Client: The target is a dinitrogenase iron-molybdenum cofactor biosynthesis domain-containing protein from Eubacteriales: MKKKTGFIFMGPYDPKVHHATFDTKVFTGNICTACNLEEAKEVACRMMADGVGMIELCGAFGAEGAQEIIKATEGKVAVGYVVHDREQDPLFEEFFKKKKPQND

The starting nanobody, numbered sequentially, is: QVQLQESGGGLVQAGGSLRLSCAGSGRALSNYPVAWFRQAPGKEREFVSSIDGVFNMIVYRDSVKGRFTIARDNAANAVYLQMNSLKPEDTAVYYCAARAFYSRDYYWGQGTQVTVSS

The predicted pose of the binder on its target:
Amino acid sequence: MKKKTGFIFMGPYDPKVHHATFDTKVFTGNICTACNLEEAKEVACRMMADGVGMIELCGAFGAEGAQEIIKATEGKVAVGYVVHDREQDPLFEEFFKKKKPQND
Amino acid sequence: QVQLQESGGGLVQAGGSLRLSCAGSGRALSNYPVAWFRQAPGKEREFVSSIDGVFNMIVYRDSVKGRFTIARDNAANAVYLQMNSLKPEDTAVYYCAARAFYSRDYYWGQGTQVTVSS
């Protein structure tokens, strides 16, 4: 039986445009996007209907966002979410920092 | 490190309203997911609502959806929780928390008491 997996990125994306599917003999991988939680729930439900059995969520979701996805998929899909080690916080801070003067 | 200070708690009759404020200092809250949690005596701390200004993520606990509204004011470096149609079961210490740079762990404020009388 071919296994189907998904990954959902949260960001300023259009899910109709920003997606990818990787198809192999044994796995199908689906990378999808959403720009808010309600759209992410719709994406996850569409993945479930397509036979996706496991969804990974980017770090924007957190535990609470992941719980919303679990509920939306009725507890029928394995759901995980990305976390990072605290030692990475300075790199994440720099990545998400808005452009500004250096006196911060 | 971001420092968080809650305010706006108090005693209110059932059906009433309160607005909680979470003021940030030390760092701007604009890029952090900020959440409200609450803890009633003898119970586990539970999630109430969160807001993320980077990715437009707003989440509500089901029991408060439609009654509570979370909002961010970047000019004030603050997050607010508007609590309407309050019920006695909403009685708890409410904590503001920020999830630094999308890490698993929150930085916590000190809490503000909300008491809803019947």

Consultant: Every structure and outcome here is a model's prediction, untested by experiment.

Client: The first design is M57N + A100V + D105Y. In CDR2, M57 lies against the target's M10, L37 and F61. In CDR3, A100 grazes its H84 and D89, and D105 forms a salt bridge with its R86. Is predicted binding preserved, improved or reduced?

Consultant: Improved, making this the reference. N57 hydrogen-bonds to the target's L37 backbone, V100 reaches its D89, F92 and E93, and Y105 rests against its R86. These gains may outweigh the lost salt bridge and several lost contacts with the target's F96, though no single mutation can be credited.

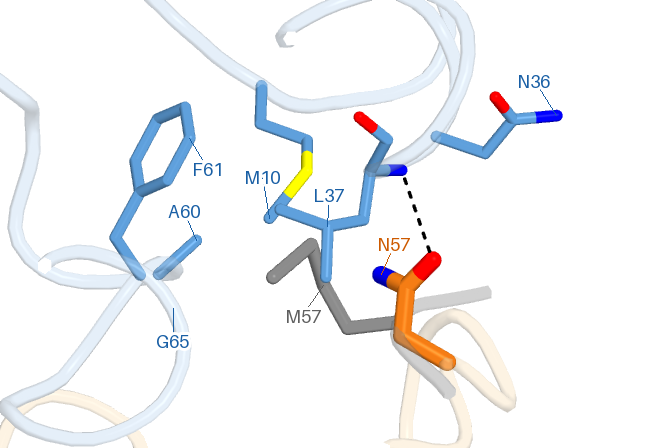
M57→N near the target's M10, N36, L37 and F61, with the old side chain gray, the new one orange and target residues blue. These views use one predicted model apiece and draw its polar contacts as dashes; the discussion ignores those that don't recur across predictions.

Client: In CDR1, Y32 hydrogen-bonds to the target's E93, while G53 in CDR2 brushes its K98. True or false: Y32→W + G53→V weakens predicted binding.

Consultant: False, it strengthens it, and this becomes the reference. W32 keeps the hydrogen bond and V53 has no lasting target contact, so the contacts leave the gain unexplained.

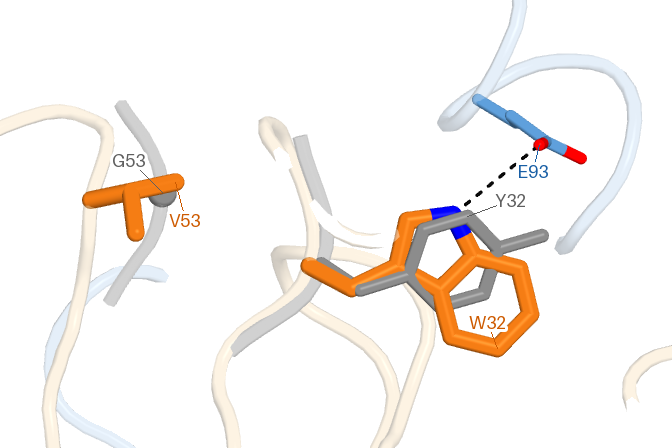
Y32→W + G53→V, shown with the target's E93.

Client: S30 in CDR1 has no stable contact, and F101 in CDR3 touches the target's A60 and F96. Does S30→D + F101→P favour binding or disfavour it?

Consultant: Neither, the model suggests, so the reference stands. D30 only skims the target's K97 and K98. P101 keeps the contact with its F96, so an aromatic ring seems dispensable here.

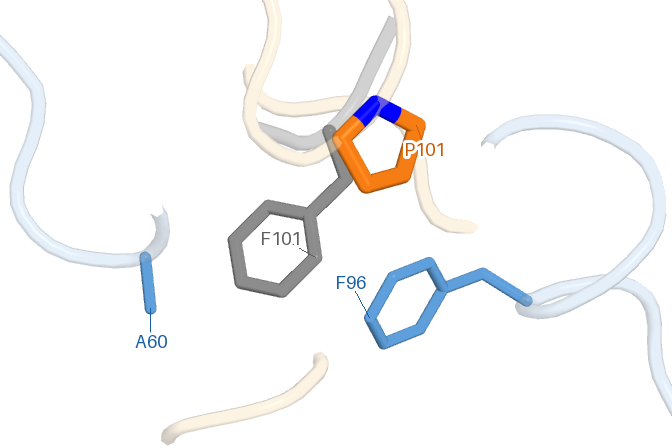
F101→P beside the target's A60 and F96.

Client: In CDR3, R99 grazes the target's F61, G62 and E64. Y102 nestles against its G59, A60, F92 and F96, with a backbone hydrogen bond to H84, and Y105 touches its R86. How does R99→E + Y102→W + Y105→R fare against the reference?

Consultant: Far worse in the prediction, with no reliable binding arrangement. Repulsion is plausible, since E99 would sit near the target's acidic E64 and R105 near its basic R86.

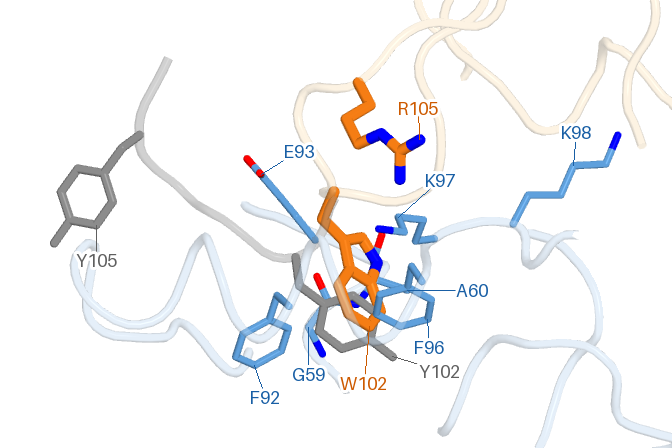
Y102→W + Y105→R, with target residues including G59, A60, F92 and F96.

Client: W32 hydrogen-bonds to the target's E93, N57 to its L37 backbone, and V100 touches its D89, F92 and E93. Does W32→Y + N57→F + V100→A retain, exceed or fall short of the reference's predicted binding?

Consultant: It falls far short, and the model cannot place the binder confidently. Phenylalanine lacks asparagine's hydrogen-bonding group and alanine covers less surface than valine, so either could contribute.

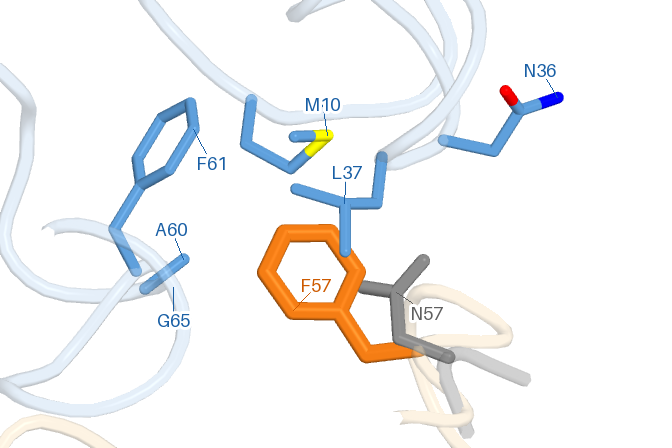
N57→F near the target's M10, N36, L37 and F61.

Client: Y102 sits against the target's G59, A60, F92 and F96, and Y105 against its R86. Would you expect Y102→W + Y105→L to help engagement?

Consultant: No, it should hinder it greatly. Both replacements keep those neighbours, and W102 even adds a hydrogen bond to the target's G59 backbone. The contacts don't explain the drop, although the binder's F101 does leave the target's A60.

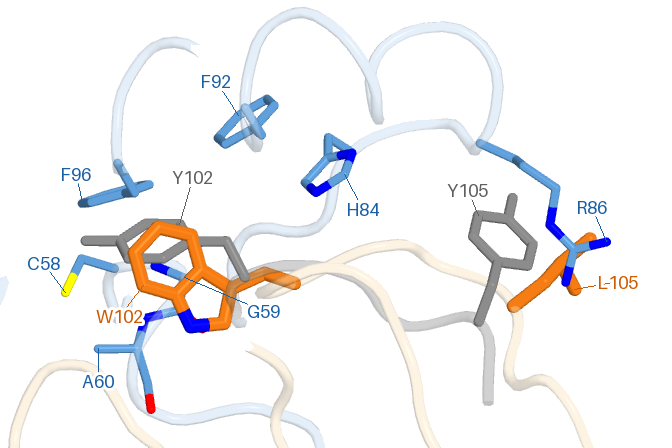
Y102→W + Y105→L with the target's G59, A60, H84, R86, F92 and F96.

Client: W32 bonds to the target's E93, F101 touches its A60 and F96, and Y105 its R86. Is modelled binding preserved, improved or reduced after W32→Y + F101→P + Y105→D?

Consultant: Sharply reduced. Y32 keeps the hydrogen bond, P101 stays on the target's F96, and D105 regains the salt bridge with its R86. Proline was tolerated earlier, so suspicion falls on the two reversions, perhaps through lost aromatic surface.

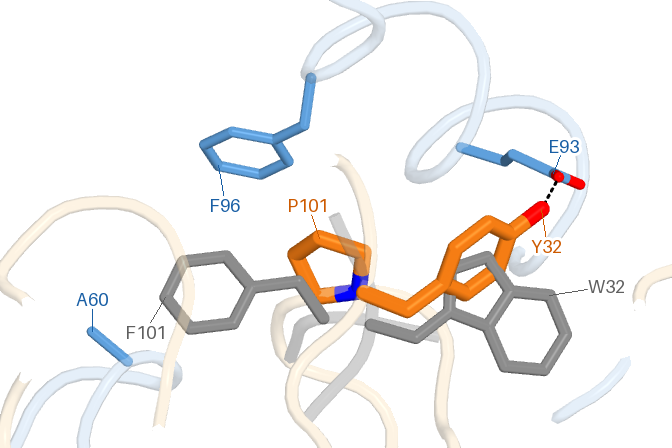
F101→P + W32→Y with the target's A60, E93 and F96.

Client: N57 contacts the target's N36 and L37, F101 its A60 and F96, and Y106 in CDR3 hydrogen-bonds to its E64. True or false: N57→I + F101→W + Y106→H makes a weaker binder.

Consultant: False; predicted binding barely shifts, and the reference stays. I57 meets the target's M10 and A60, W101 its F96, and H106 its R86, which the binder's Y105 leaves. Framework-adjacent S50 in the binder picks up the hydrogen bond to the target's E64. These exchanges may balance, so N57's hydrogen bond seems replaceable.

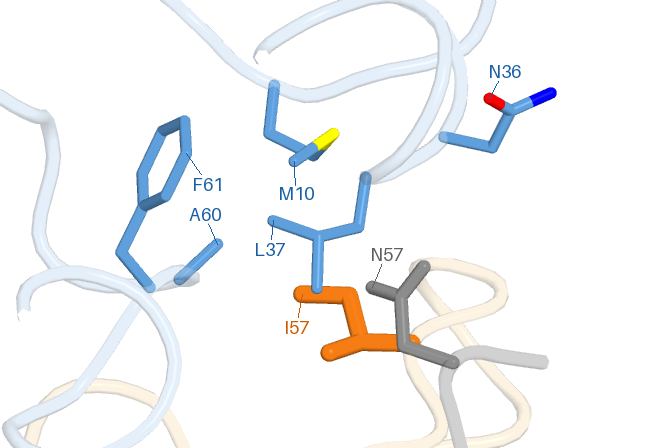
N57→I among the target's M10, N36, L37, A60 and F61.

Client: With W32 on the target's E93, N57 on its N36 and L37, and Y105 on its R86, does W32→Y + N57→M + Y105→D favour binding or disfavour it?

Consultant: The prediction strongly disfavours it. All three recover their starting partners, with M57 back on the target's M10, L37 and F61. Its hydrophobic contacts and D105's salt bridge apparently cannot replace what the reference offers.

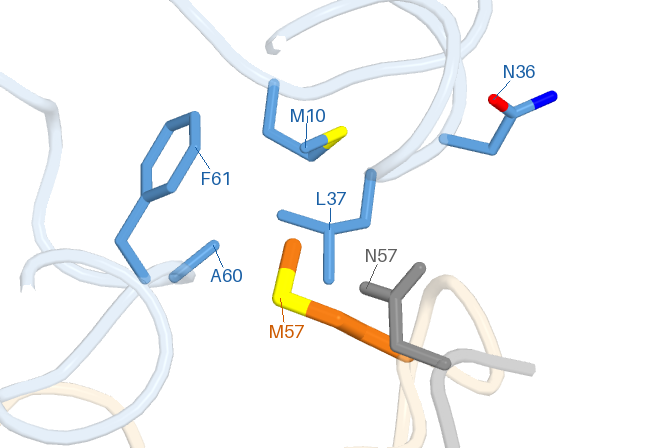
N57→M among the target's M10, N36, L37, A60 and F61.

Client: F55 in CDR2 lies on the target's M10 and G11, and F101 on its A60 and F96. Briefly, how does F55→W + F101→P compare with the reference?

Consultant: It is predicted to fare better and becomes the reference. W55 extends to the target's P12, while P101 and now V54 touch its F96. Proline brought no gain alongside S30→D, so the likelier contributor is tryptophan, whose broad ring suits a flat glycine-proline loop.

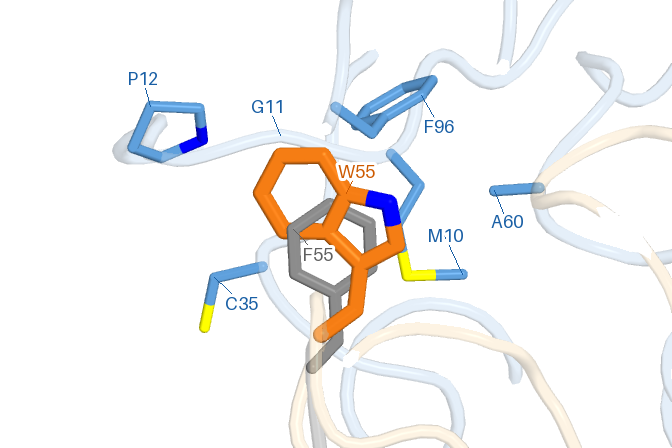
F55→W beside the target's M10, G11, P12 and F96.

Client: N31 in CDR1 hydrogen-bonds to the target's F96 backbone, and V59 in CDR2 touches its E68. Does N31→Y + V59→R retain, exceed or fall short of the reference's binding?

Consultant: The prediction falls well short. Y31 contacts the target's F96 and K97, and R59 gains a salt bridge with its E68 and a hydrogen bond to its E64 backbone. Losing N31's hydrogen bond or accommodating two larger side chains may cost more than these contacts return.

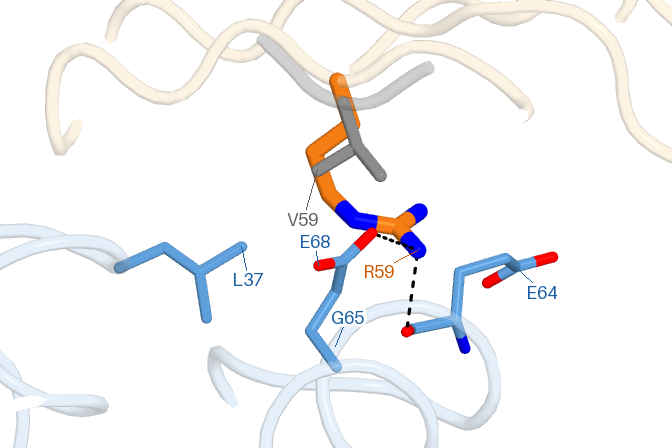
V59→R with the target's L37, E64, G65 and E68.

Client: S30 and P33 in CDR1 make no persistent target contact, and S103 in CDR3 hydrogen-bonds to the target's D89. Would you expect S30→D + P33→A + S103→G to help?

Consultant: Yes, it should help, and it becomes the reference. D30 and A33 stay clear of the target, and G103 only brushes its H84 and D89. Elsewhere, the binder's R99 gains a salt bridge with the target's E64, and Y105 moves from R86 to E64. Removing proline and adding glycine may let the loops settle differently.

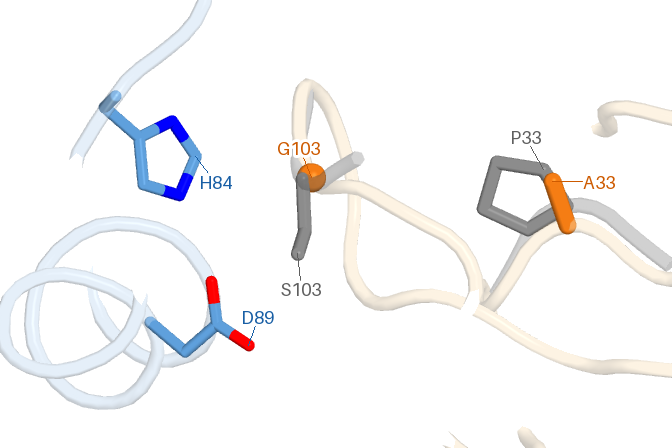
S103→G + P33→A, shown with the target's H84 and D89.

Client: N57 bonds to the target's L37 backbone, V100 touches its D89 and E93, and Y105 now hydrogen-bonds to its E64. Is predicted binding preserved, improved or reduced by N57→L + V100→A + Y105→D?

Consultant: Greatly reduced. L57 lies against the target's M10, L37 and A60 without a hydrogen bond, A100 keeps only its D89, and D105 pairs with its R86. The lost hydrogen bonds and the smaller side chain at 100 could all contribute.

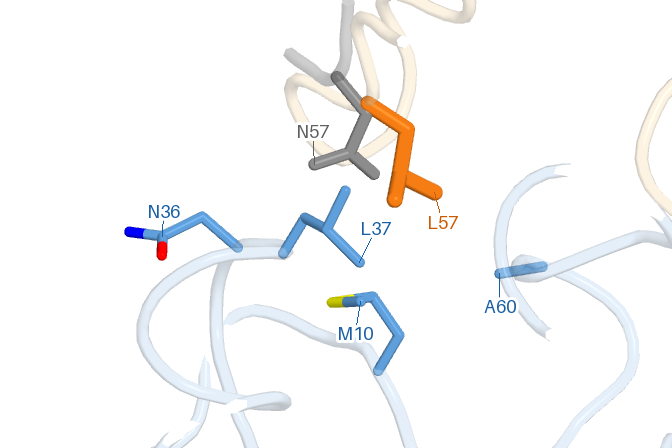
N57→L near the target's M10, N36, L37 and A60.

Client: R27 in CDR1 pairs with the target's E93, V100 touches its D89 and E93, and Y102 its G59, A60, F92 and F96. True or false: R27→K + V100→T + Y102→W weakens binding.

Consultant: True, predicted binding is much weaker. K27 keeps the salt bridge, but T100 loses the target's D89, and W102 reaches its C58 while losing the backbone bond to H84. The binder's R99 and Y105 also lose their bonds to the target's E64. Tryptophan's bulk may shift CDR3.

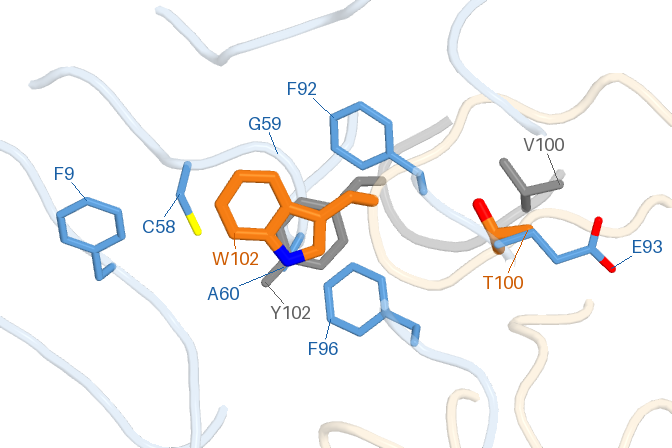
Y102→W + V100→T with the target's C58, G59, A60, F92, E93 and F96.

Client: N57 bonds to the target's L37 backbone, R99 pairs with its E64, and G103 skims its H84 and D89. Does N57→F + R99→K + G103→S favour binding or disfavour it?

Consultant: It is heavily disfavoured in the model. F57 spreads over the target's M10, L37, F61 and G65, and S103 bonds to its D89 again. However, K99 has no lasting contact, and Y105 also leaves the target's E64. Keeping the positive charge seems insufficient to hold that site.

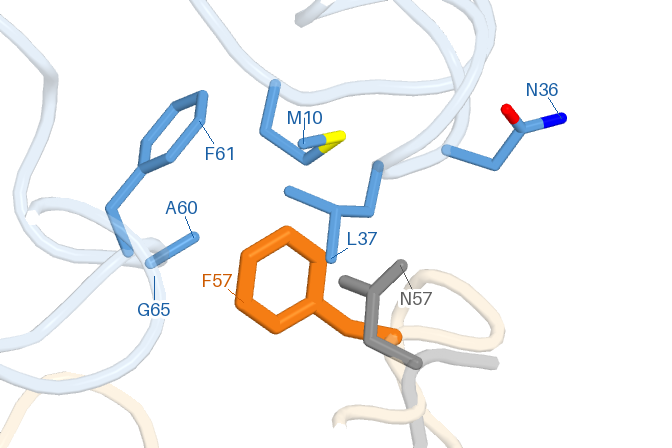
N57→F against the target's M10, L37, F61 and G65.

Client: Y102 rests on the target's G59, A60, F92 and F96, and Y105 bonds to its E64. How does Y102→M + Y105→E fare against the reference?

Consultant: Much worse, by prediction. M102 keeps the same neighbours, while E105 pairs with the target's R86 instead of E64. A flexible methionine may fit less snugly than a ring, and glutamate would be repelled by E64, but their effects cannot be separated.

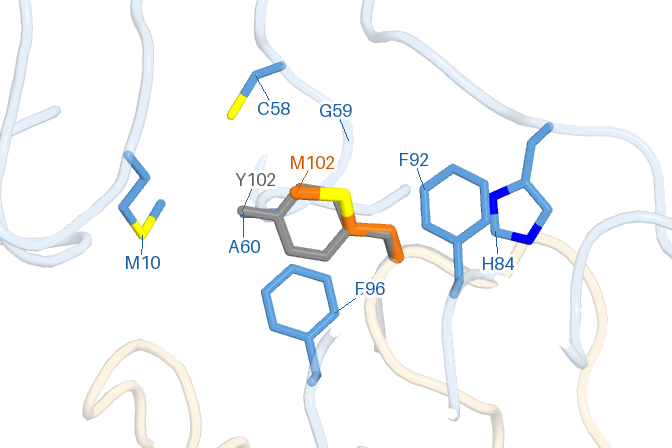
Y102→M with the target's G59, A60, H84, F92 and F96.

Client: Which design is best overall, and what does this target want?

Consultant: The best, predicted to bind far better than the start, carries S30→D + Y32→W + P33→A + G53→V + F55→W + M57→N + A100→V + F101→P + S103→G + D105→Y: QVQLQESGGGLVQAGGSLRLSCAGSGRALDNWAVAWFRQAPGKEREFVSSIDVVWNNIVYRDSVKGRFTIARDNAANAVYLQMNSLKPEDTAVYYCAARVPYGRYYYWGQGTQVTVSS

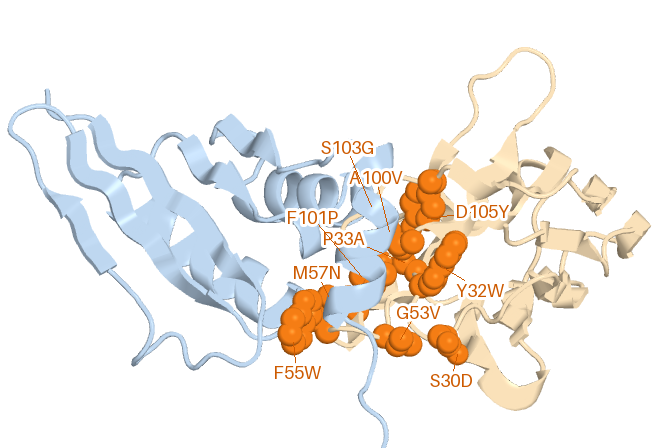
The final complex, with the target pale blue, the binder pale orange and side chains that differ from the start as orange spheres.

Consultant: The predictions favor tyrosine at binder position 102 against the target's G59, A60, F92 and F96, and tryptophan at 55 over its M10, G11 and P12. They favor R99 and Y105 bonding to the target's E64, and R27, W32 and V100 around its E93. Small polar N31 and N57 suit the target's exposed backbone, although isoleucine at 57 is tolerated in one combination. Position 101 accepts proline or an aromatic ring, and glycine suits 103.

The predictions argue against replacing Y102 or Y105, changing R99 or V100, putting phenylalanine at 57, or enlarging 31 and 59 together. Mutations always come in groups here, so individual preferences remain inferences. Extra salt bridges to the target's R86 or E68 are not enough to improve predicted binding.